User: How can a nanobody grip a site that mixes charged side chains, exposed backbone and aromatic rings? The target is the archaeal divalent-cation tolerance protein CutA.

Target: MFSIIYITAGDMEEARNIGRKLIEERLAACVNIFPITSIFRWKDNIDESNEFGILVKTKTDRIKEIEKRVKQLHSYEVPCVISFKLGEGSADYLKWIEESVE

Starting nanobody: QVQLVESGGGMVQPGGSLRLSCAASGFIVEDNNMSWVRRAPGKGPEWVSTIKRYGGETSYAESVEGRFTISRDNAKNTLYLQMNSLKPEDTALYYCAKSPGPYPPRGYDYWGQGTQVTVSS

Here is the predicted structure of the unmutated complex.
């Protein structure tokens, strides 16, 4: 079972730090970081901010540990940490994810 | 009401050290995730370091890890950044910042005036 975890951060260097720690600690096989525009309601206003998305490729059974670790690393009090289960994927790529995660 | 005042910047030679301070009022530093963010000339903001509320776990941008240390003095309600082995690329206006509350993540809510750090010659 493999999953993608979606995390957001307000700064590229913070996103890089989070991603690097997850890879170094073998909680994830790969992270992809990309700029995003976030639109959300806050105190009766619709706000926009520029942020960074982080897609984390990992095994489904690591999701809870990754959530805990991200909360420890992240400057936000309540960071976005949500997940999607993978359906099908390239067999060689999924095998690489399995071998990369501990 | 909420106020952050940075100080301790200045001009320093490469390899030198500076200690930045951020005096906070209107909220309790220990109750919040606190960060240092810098803005180099012509660049957007760049996260430098965070110290987590209560337990105090710290994290750093790769470019400063091993050289900078974030800390706080809860009795003085003050955040610090010790900067050692300074490089010309550390030249920037440094701000302290309070994370927003638990909803929704909007980036940093409050910034002080900043304190200038210049590393040259």
């Amino acid at each position: 079972m493999f999953s993608i975890i979606y995390i957001t951060a307000g700064d590229m260097e913070e996103a890089r730090n989070i991603g690097r720690k997850l890879i170094e600690e073998r909680l994830a096989a790969c992270v992809n970081i990309f700029p995003i525009t976030s639109i959300f309601r806050w105190k009766d206003n619709i706000d926009e901010s520029n942020e960074f998305g982080i897609l984390v490729k990992t095994k489904t059974d690591r999701i809870k540990e990754i959530e805990k670790r991200v909360k420890q690393l992240h400057s936000y009090e309540v960071p976005c940490v949500i997940s999607f289960k993978l359906g099908e994927g390239s067999a060689d790529y999924l095998k690489w994810i399995e071998e990369s995660v501990e | 009401q909420v106020q952050l005042v940075e100080s301790g910047g200045g001009m320093v030679q490469p390899g030198g050290s500076l200690r930045l301070s951020c005096a906070a009022s209107g909220f309790i530093v220990e109750d919040n995730n606190m960060s240092w963010v810098r803005r180099a000339p012509g660049k957007g903001p760049e996260w430098v370091s965070t110290i987590k509320r209560y337990g105090g776990e710290t994290s750093y941008a790769e470019s400063v890890e091993g050289r900078f240390t974030i800390s706080r003095d809860n009795a003085k309600n003050t955040l610090y950044l010790q900067m050692n082995s300074l490089k010309p690329e550390d030249t920037a206006l440094y701000y302290c910042a309070k994370s927003p509350g638990p909803y929704p993540p909007r980036g940093y809510d409050y910034w002080g005036q900043g304190t200038q750090v210049t590393v040259s010659s």

Expert: It has to replace the water around polar groups with suitable partners while covering the rings. All structures and outcomes here are model predictions, so experiments might show something different. Numbering runs sequentially along each chain, not by an antibody scheme.

User: Call the best design so far the baseline. Does the nanobody mutation S59K retain, exceed or fall short of its binding?

Expert: It is predicted to fall short. S59 in CDR2 hydrogen-bonds to the backbone of target L73, and the lysine design has no reliable pose. A long, charged side chain may not fit so near the backbone.

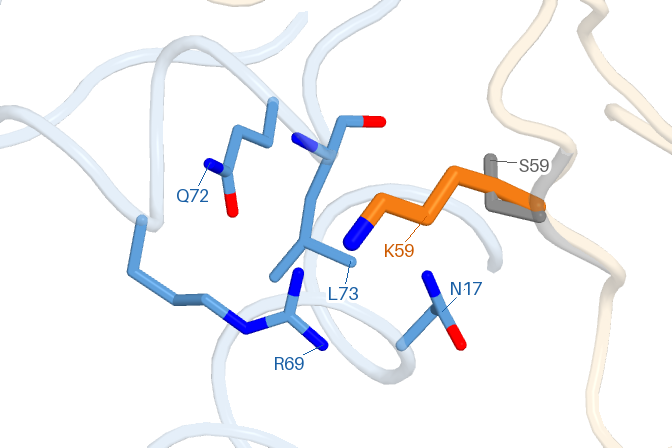
S59K overlaid on the baseline pose, with the old side chain gray, the new one orange and target N17, R69, Q72 and L73 blue. Each close-up shows one of several predicted models, with close polar atoms joined by dashes; the discussion ignores those that don't recur across predictions.

User: What happens with E57N+G107Y?

Expert: Predicted binding weakens. E57 in CDR2 forms a salt bridge with target R69 and rests against Q72, while G107 in CDR3 grazes target Y76. The new design cannot be placed confidently, and neither mutation can be singled out.

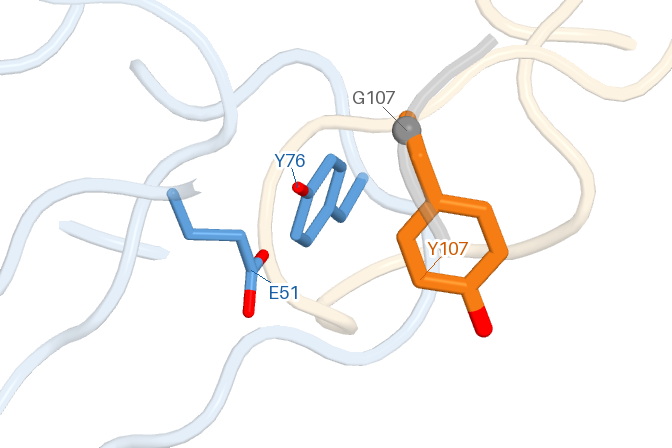
G107Y overlaid on the baseline pose near target E51 and Y76.

User: Give me a call on S59I+Y108T: keep, cut or indifferent?

Expert: Cut; modelled binding worsens. Isoleucine lacks the hydroxyl that bonds to target L73, and threonine replaces a CDR3 ring that brushes target E14 and S75. Either could matter, and no dependable pose emerges.

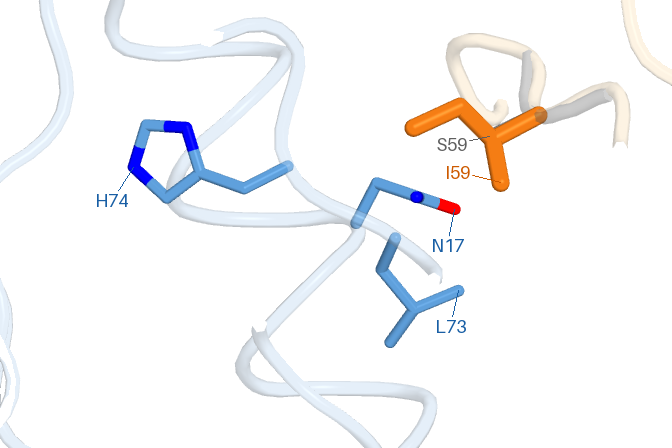
S59I overlaid on the baseline pose near target N17, L73 and H74.

User: Would Y103Q hold the target more firmly?

Expert: No, about as firmly in the prediction, so the baseline stays. The CDR3 tyrosine lies against target W42, whereas glutamine finds no lasting partner, suggesting that this ring contact is dispensable.

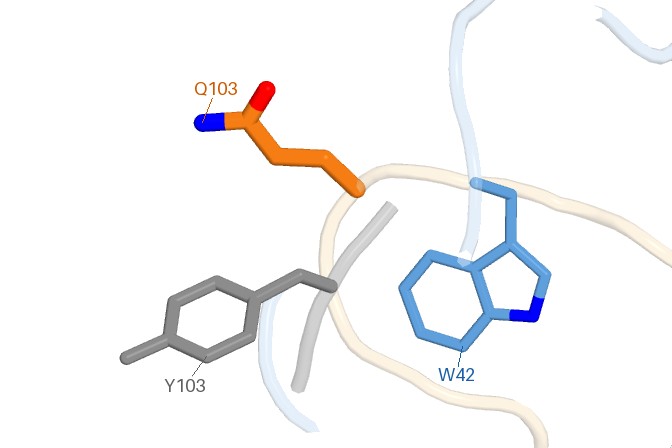
Y103Q beside target W42.

User: Does S99W+P102L+Y103S+G107W leave the target more firmly bound?

Expert: No, less firmly, by the prediction. In the baseline's CDR3, S99 bonds to the backbone of target S75, while P102, Y103 and G107 meet target V78, W42 and, faintly, Y76. Two tryptophans might crowd the loop, but the new pose is uncertain.

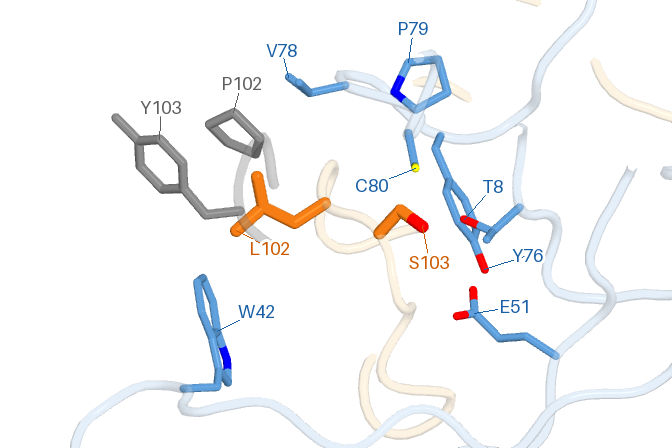
Y103S and P102L overlaid on the baseline pose near target W42, Y76 and V78.

User: Does E57Y+Y108E bind more tightly or more loosely?

Expert: More loosely, as modelled, with no trustworthy pose. The design removes the charge that pairs with target R69 and introduces an acid that may repel target E14. Their effects cannot be separated here.

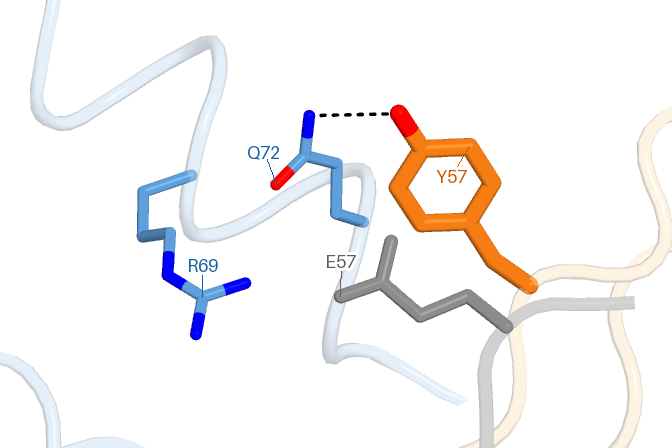
E57Y beside target R69 and Q72.

User: Does P104L retain, exceed or fall short of baseline binding?

Expert: It falls short in the prediction. P104 in CDR3 sits against target F40 and W42, and with leucine no convincing complex forms. The longer, branched side chain may fit those rings poorly.

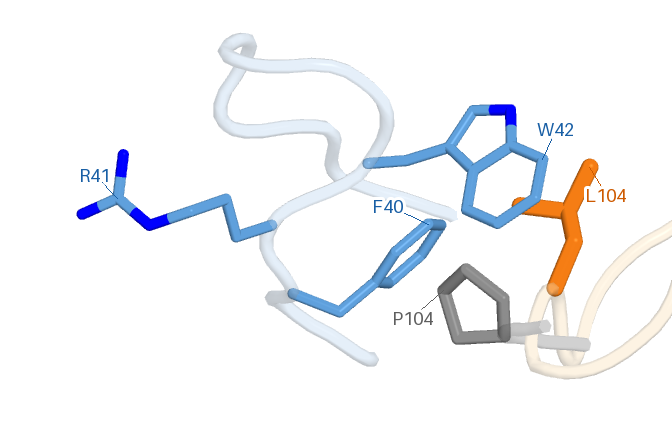
P104L beside target F40, R41 and W42.

User: What happens to binding with D31N+S99H?

Expert: It is computed to be roughly unchanged, so neither is kept. Position 31 in CDR1 loses a faint contact with target E77. H99 still leans on target S75 but drops the backbone hydrogen bond, perhaps offset by binder P102 settling against target E77.

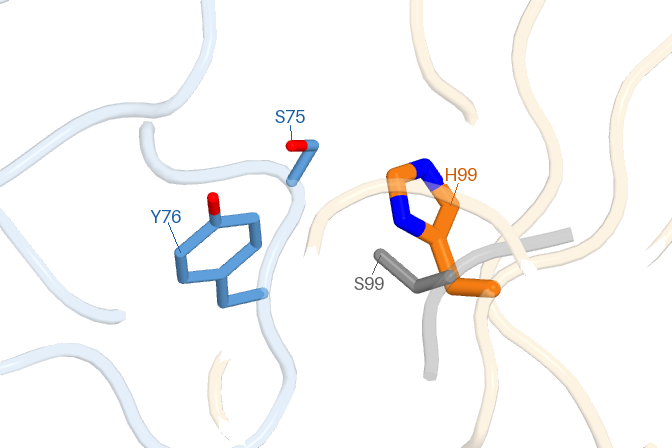
S99H beside target S75 and Y76.

User: Keep, cut or indifferent on G101N?

Expert: Indifferent; predicted binding is flat, and glycine stays. Both residues merely skim target E77 from CDR3, so the amide adds no evident interaction.

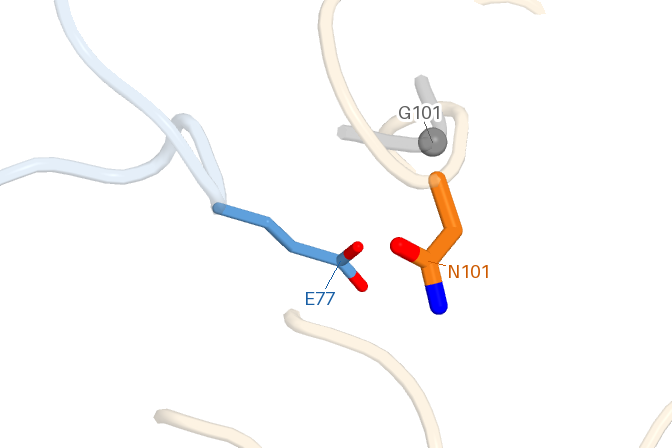
G101N beside target E77.

User: Would Y103P give a firmer hold?

Expert: Yes, a firmer one is predicted, and this becomes the baseline. Position 103 trades contact with target W42 for contact with target V78. Proline's compact nonpolar ring suits valine, and it may also steady the loop.

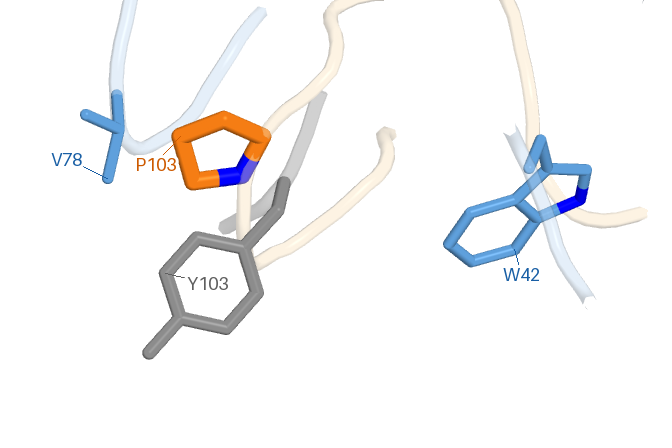
Y103P with target W42 and V78.

User: Is the target held more firmly if G101S is added?

Expert: No, less firmly, as modelled. Glycine lightly touches target E77 and V78, serine only E77. Binder P102 gains contact with target W42, but binder P100 leaves target Y76, suggesting an unfavorable loop shift.

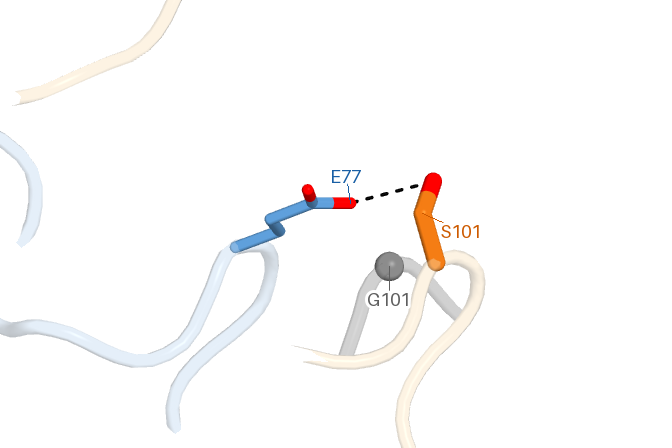
G101S beside target E77.

User: Is E57Y+S99A tighter or looser than the baseline?

Expert: Tighter in the prediction, so both carry forward. In this baseline, E57 only rests on target Q72, without the earlier salt bridge; tyrosine keeps that contact and adds a hydrogen bond to Q72. A99 gives up serine's bond to target S75. E57Y fares differently here than with Y108E, but neither design isolates it.

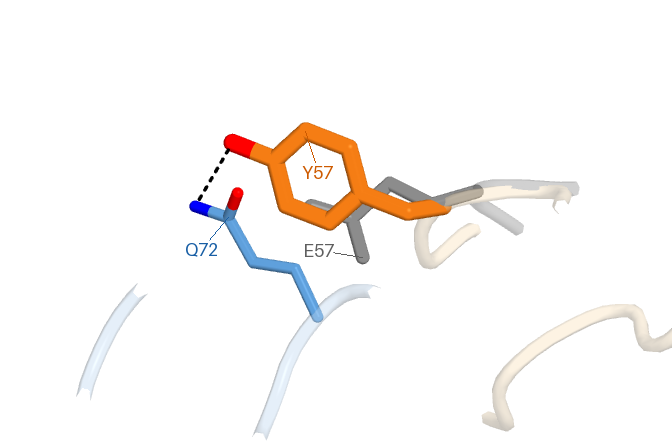
E57Y beside target Q72.

User: Does Y57N+S59R match, exceed or fall short of that?

Expert: It is predicted to fall far short, with no credible pose. It removes both the ring against target Q72 and the hydroxyl bonded to target L73. This fits a need for a small residue at 59, without proving it.

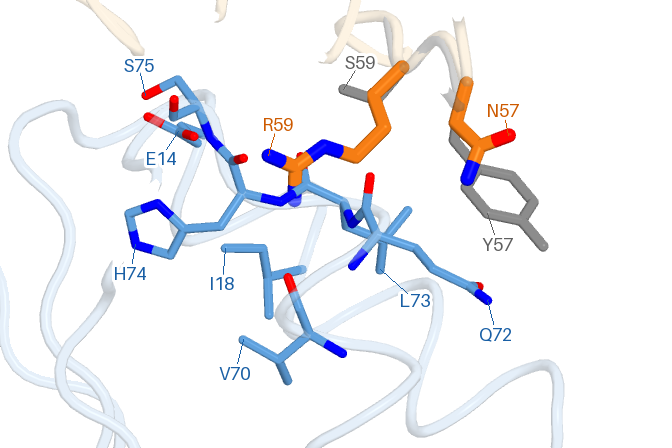
S59R and Y57N overlaid on the baseline pose near target Q72, L73 and H74.

User: What does G101M do to binding?

Expert: Predicted binding gets much weaker. Methionine loses glycine's light contacts and finds no stable replacement. Binder N33 gains a bond to the backbone of target Y76, but binder P103 leaves target V78, so the bulk may displace CDR3.

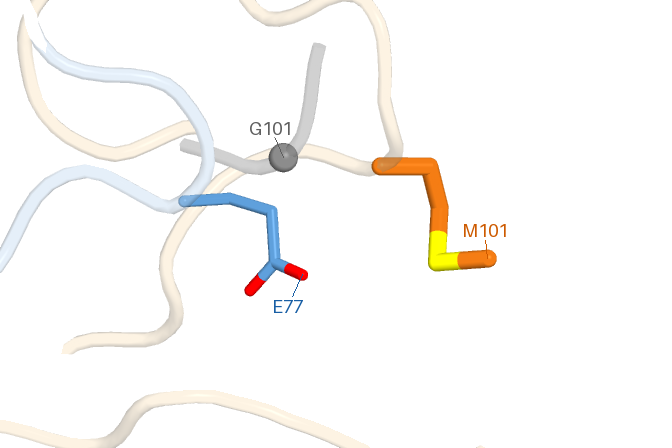
G101M near target E77.

User: What is the call on Y57A+A99R?

Expert: Cut; computed binding worsens sharply. R99 forms a salt bridge with target E14, hydrogen-bonds to S75 and lies against S75 and Y76. However, A57 hardly reaches target Q72, and binder P100 loses target Y76. New polar contacts may not repay lost packing and the cost of stripping water from arginine.

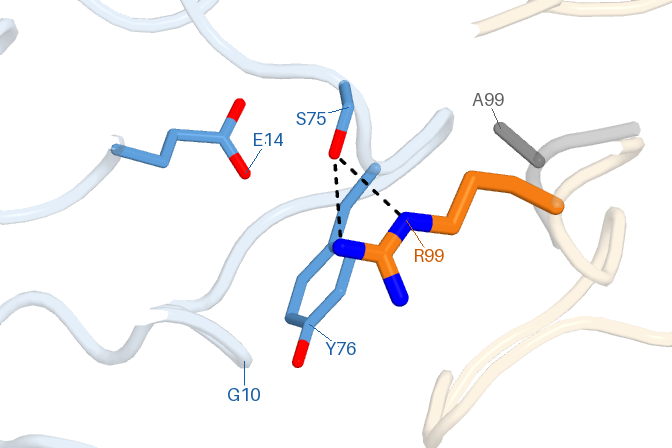
A99R among target G10, E14, S75 and Y76.

User: Would the nanobody hold on more firmly with P103G?

Expert: No, far less firmly, as predicted. Glycine loses proline's contact with target V78 and only grazes W42, although binder P102 gains target E77. Lost packing and added flexibility are both plausible causes.

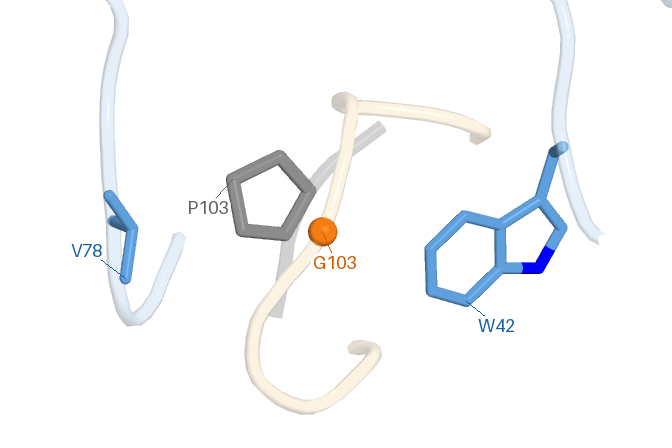
P103G with target W42 and V78.

User: Does R53K+G101D+P105L+R106L leave the target more firmly bound?

Expert: No, the modelled hold is much weaker. K53 in CDR2 keeps the salt bridge to target E77 but not the packing, and D101 puts a like charge beside that glutamate. The CDR3 leucines give up close contacts with target Y76, F40 and W42. Binder P100, P103 and P104 also lose contacts, with P103 moving to target W42, so the damage may be shared.

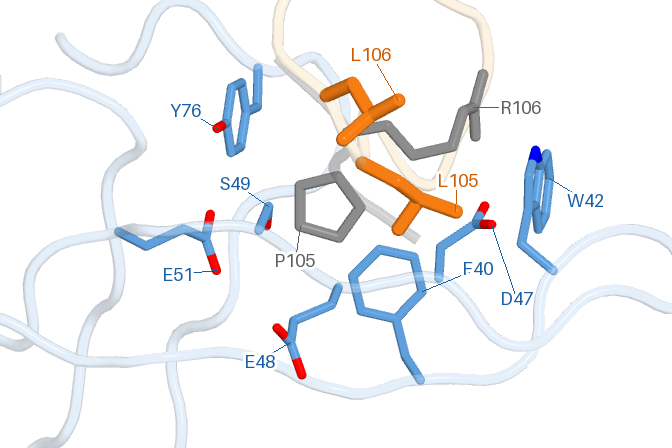
P105L and R106L near target F40, W42, S49 and Y76.

User: Does D31K+G101S+P102E+P104G bind more tightly or more loosely?

Expert: More tightly, by the prediction, and all are kept. K31 has no steady partner, S101 still skims target E77 and V78, and E102 just reaches target W42. G104 gives up target F40 and W42, grazing Y76 instead. Elsewhere, binder P105 gains target S38 and binder Y108 gains target S75, while binder Y57 loses its hydrogen bond. The loop may settle differently, accommodating a serine that hurts alone, but no single mutation earns the credit.

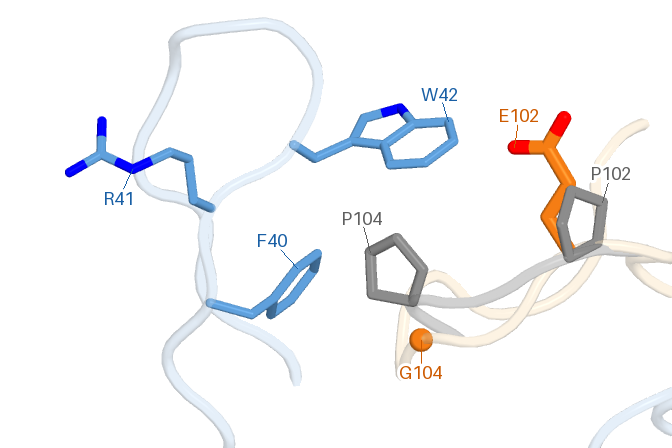
P104G and P102E near target F40, R41 and W42.

User: Which design is best overall?

Expert: The one carrying D31K+E57Y+S99A+G101S+P102E+Y103P+P104G. It is predicted to bind far better than the start, with a confidently modelled interface.

Its sequence: QVQLVESGGGMVQPGGSLRLSCAASGFIVEKNNMSWVRRAPGKGPEWVSTIKRYGGYTSYAESVEGRFTISRDNAKNTLYLQMNSLKPEDTALYYCAKAPSEPGPRGYDYWGQGTQVTVSS

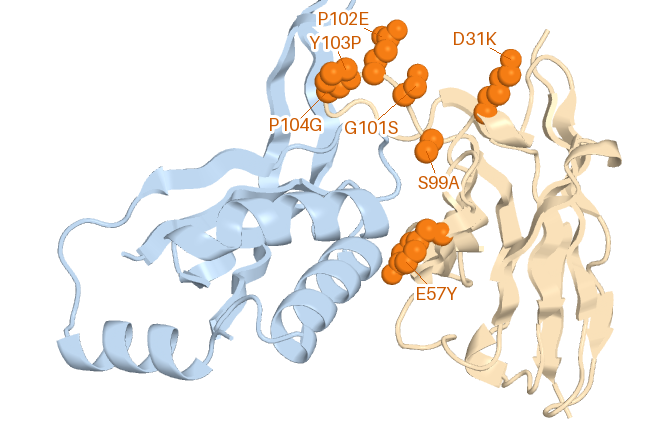
The final complex, with the target pale blue, the binder pale orange and mutated side chains as orange spheres.

User: What does this target want from a binder?

Expert: The predictions favor polar partners for the target backbone between K71 and Y76, supplied by binder N33, K52 and a small S59. Binder R53 pairs with target E77, and framework E62 and E65 pair with target R16, R20 and K21. Binder W47 covers target D11, E13, E14 and N17. Of these binder positions, only 59 is tested alone.

They also favor packing: tyrosine at binder 57 against target Q72, prolines at 100 and 103 against target Y76 and V78, and binder P105 and R106 over the target's F40 and W42 patch.

They argue against larger residues at 59, glycine at 103, leucine at 104, methionine at 101 and, less certainly, an acid there. Above all, they favor judging CDR3 as a whole, because a mutation that hardly touches the target can change how its neighbors do.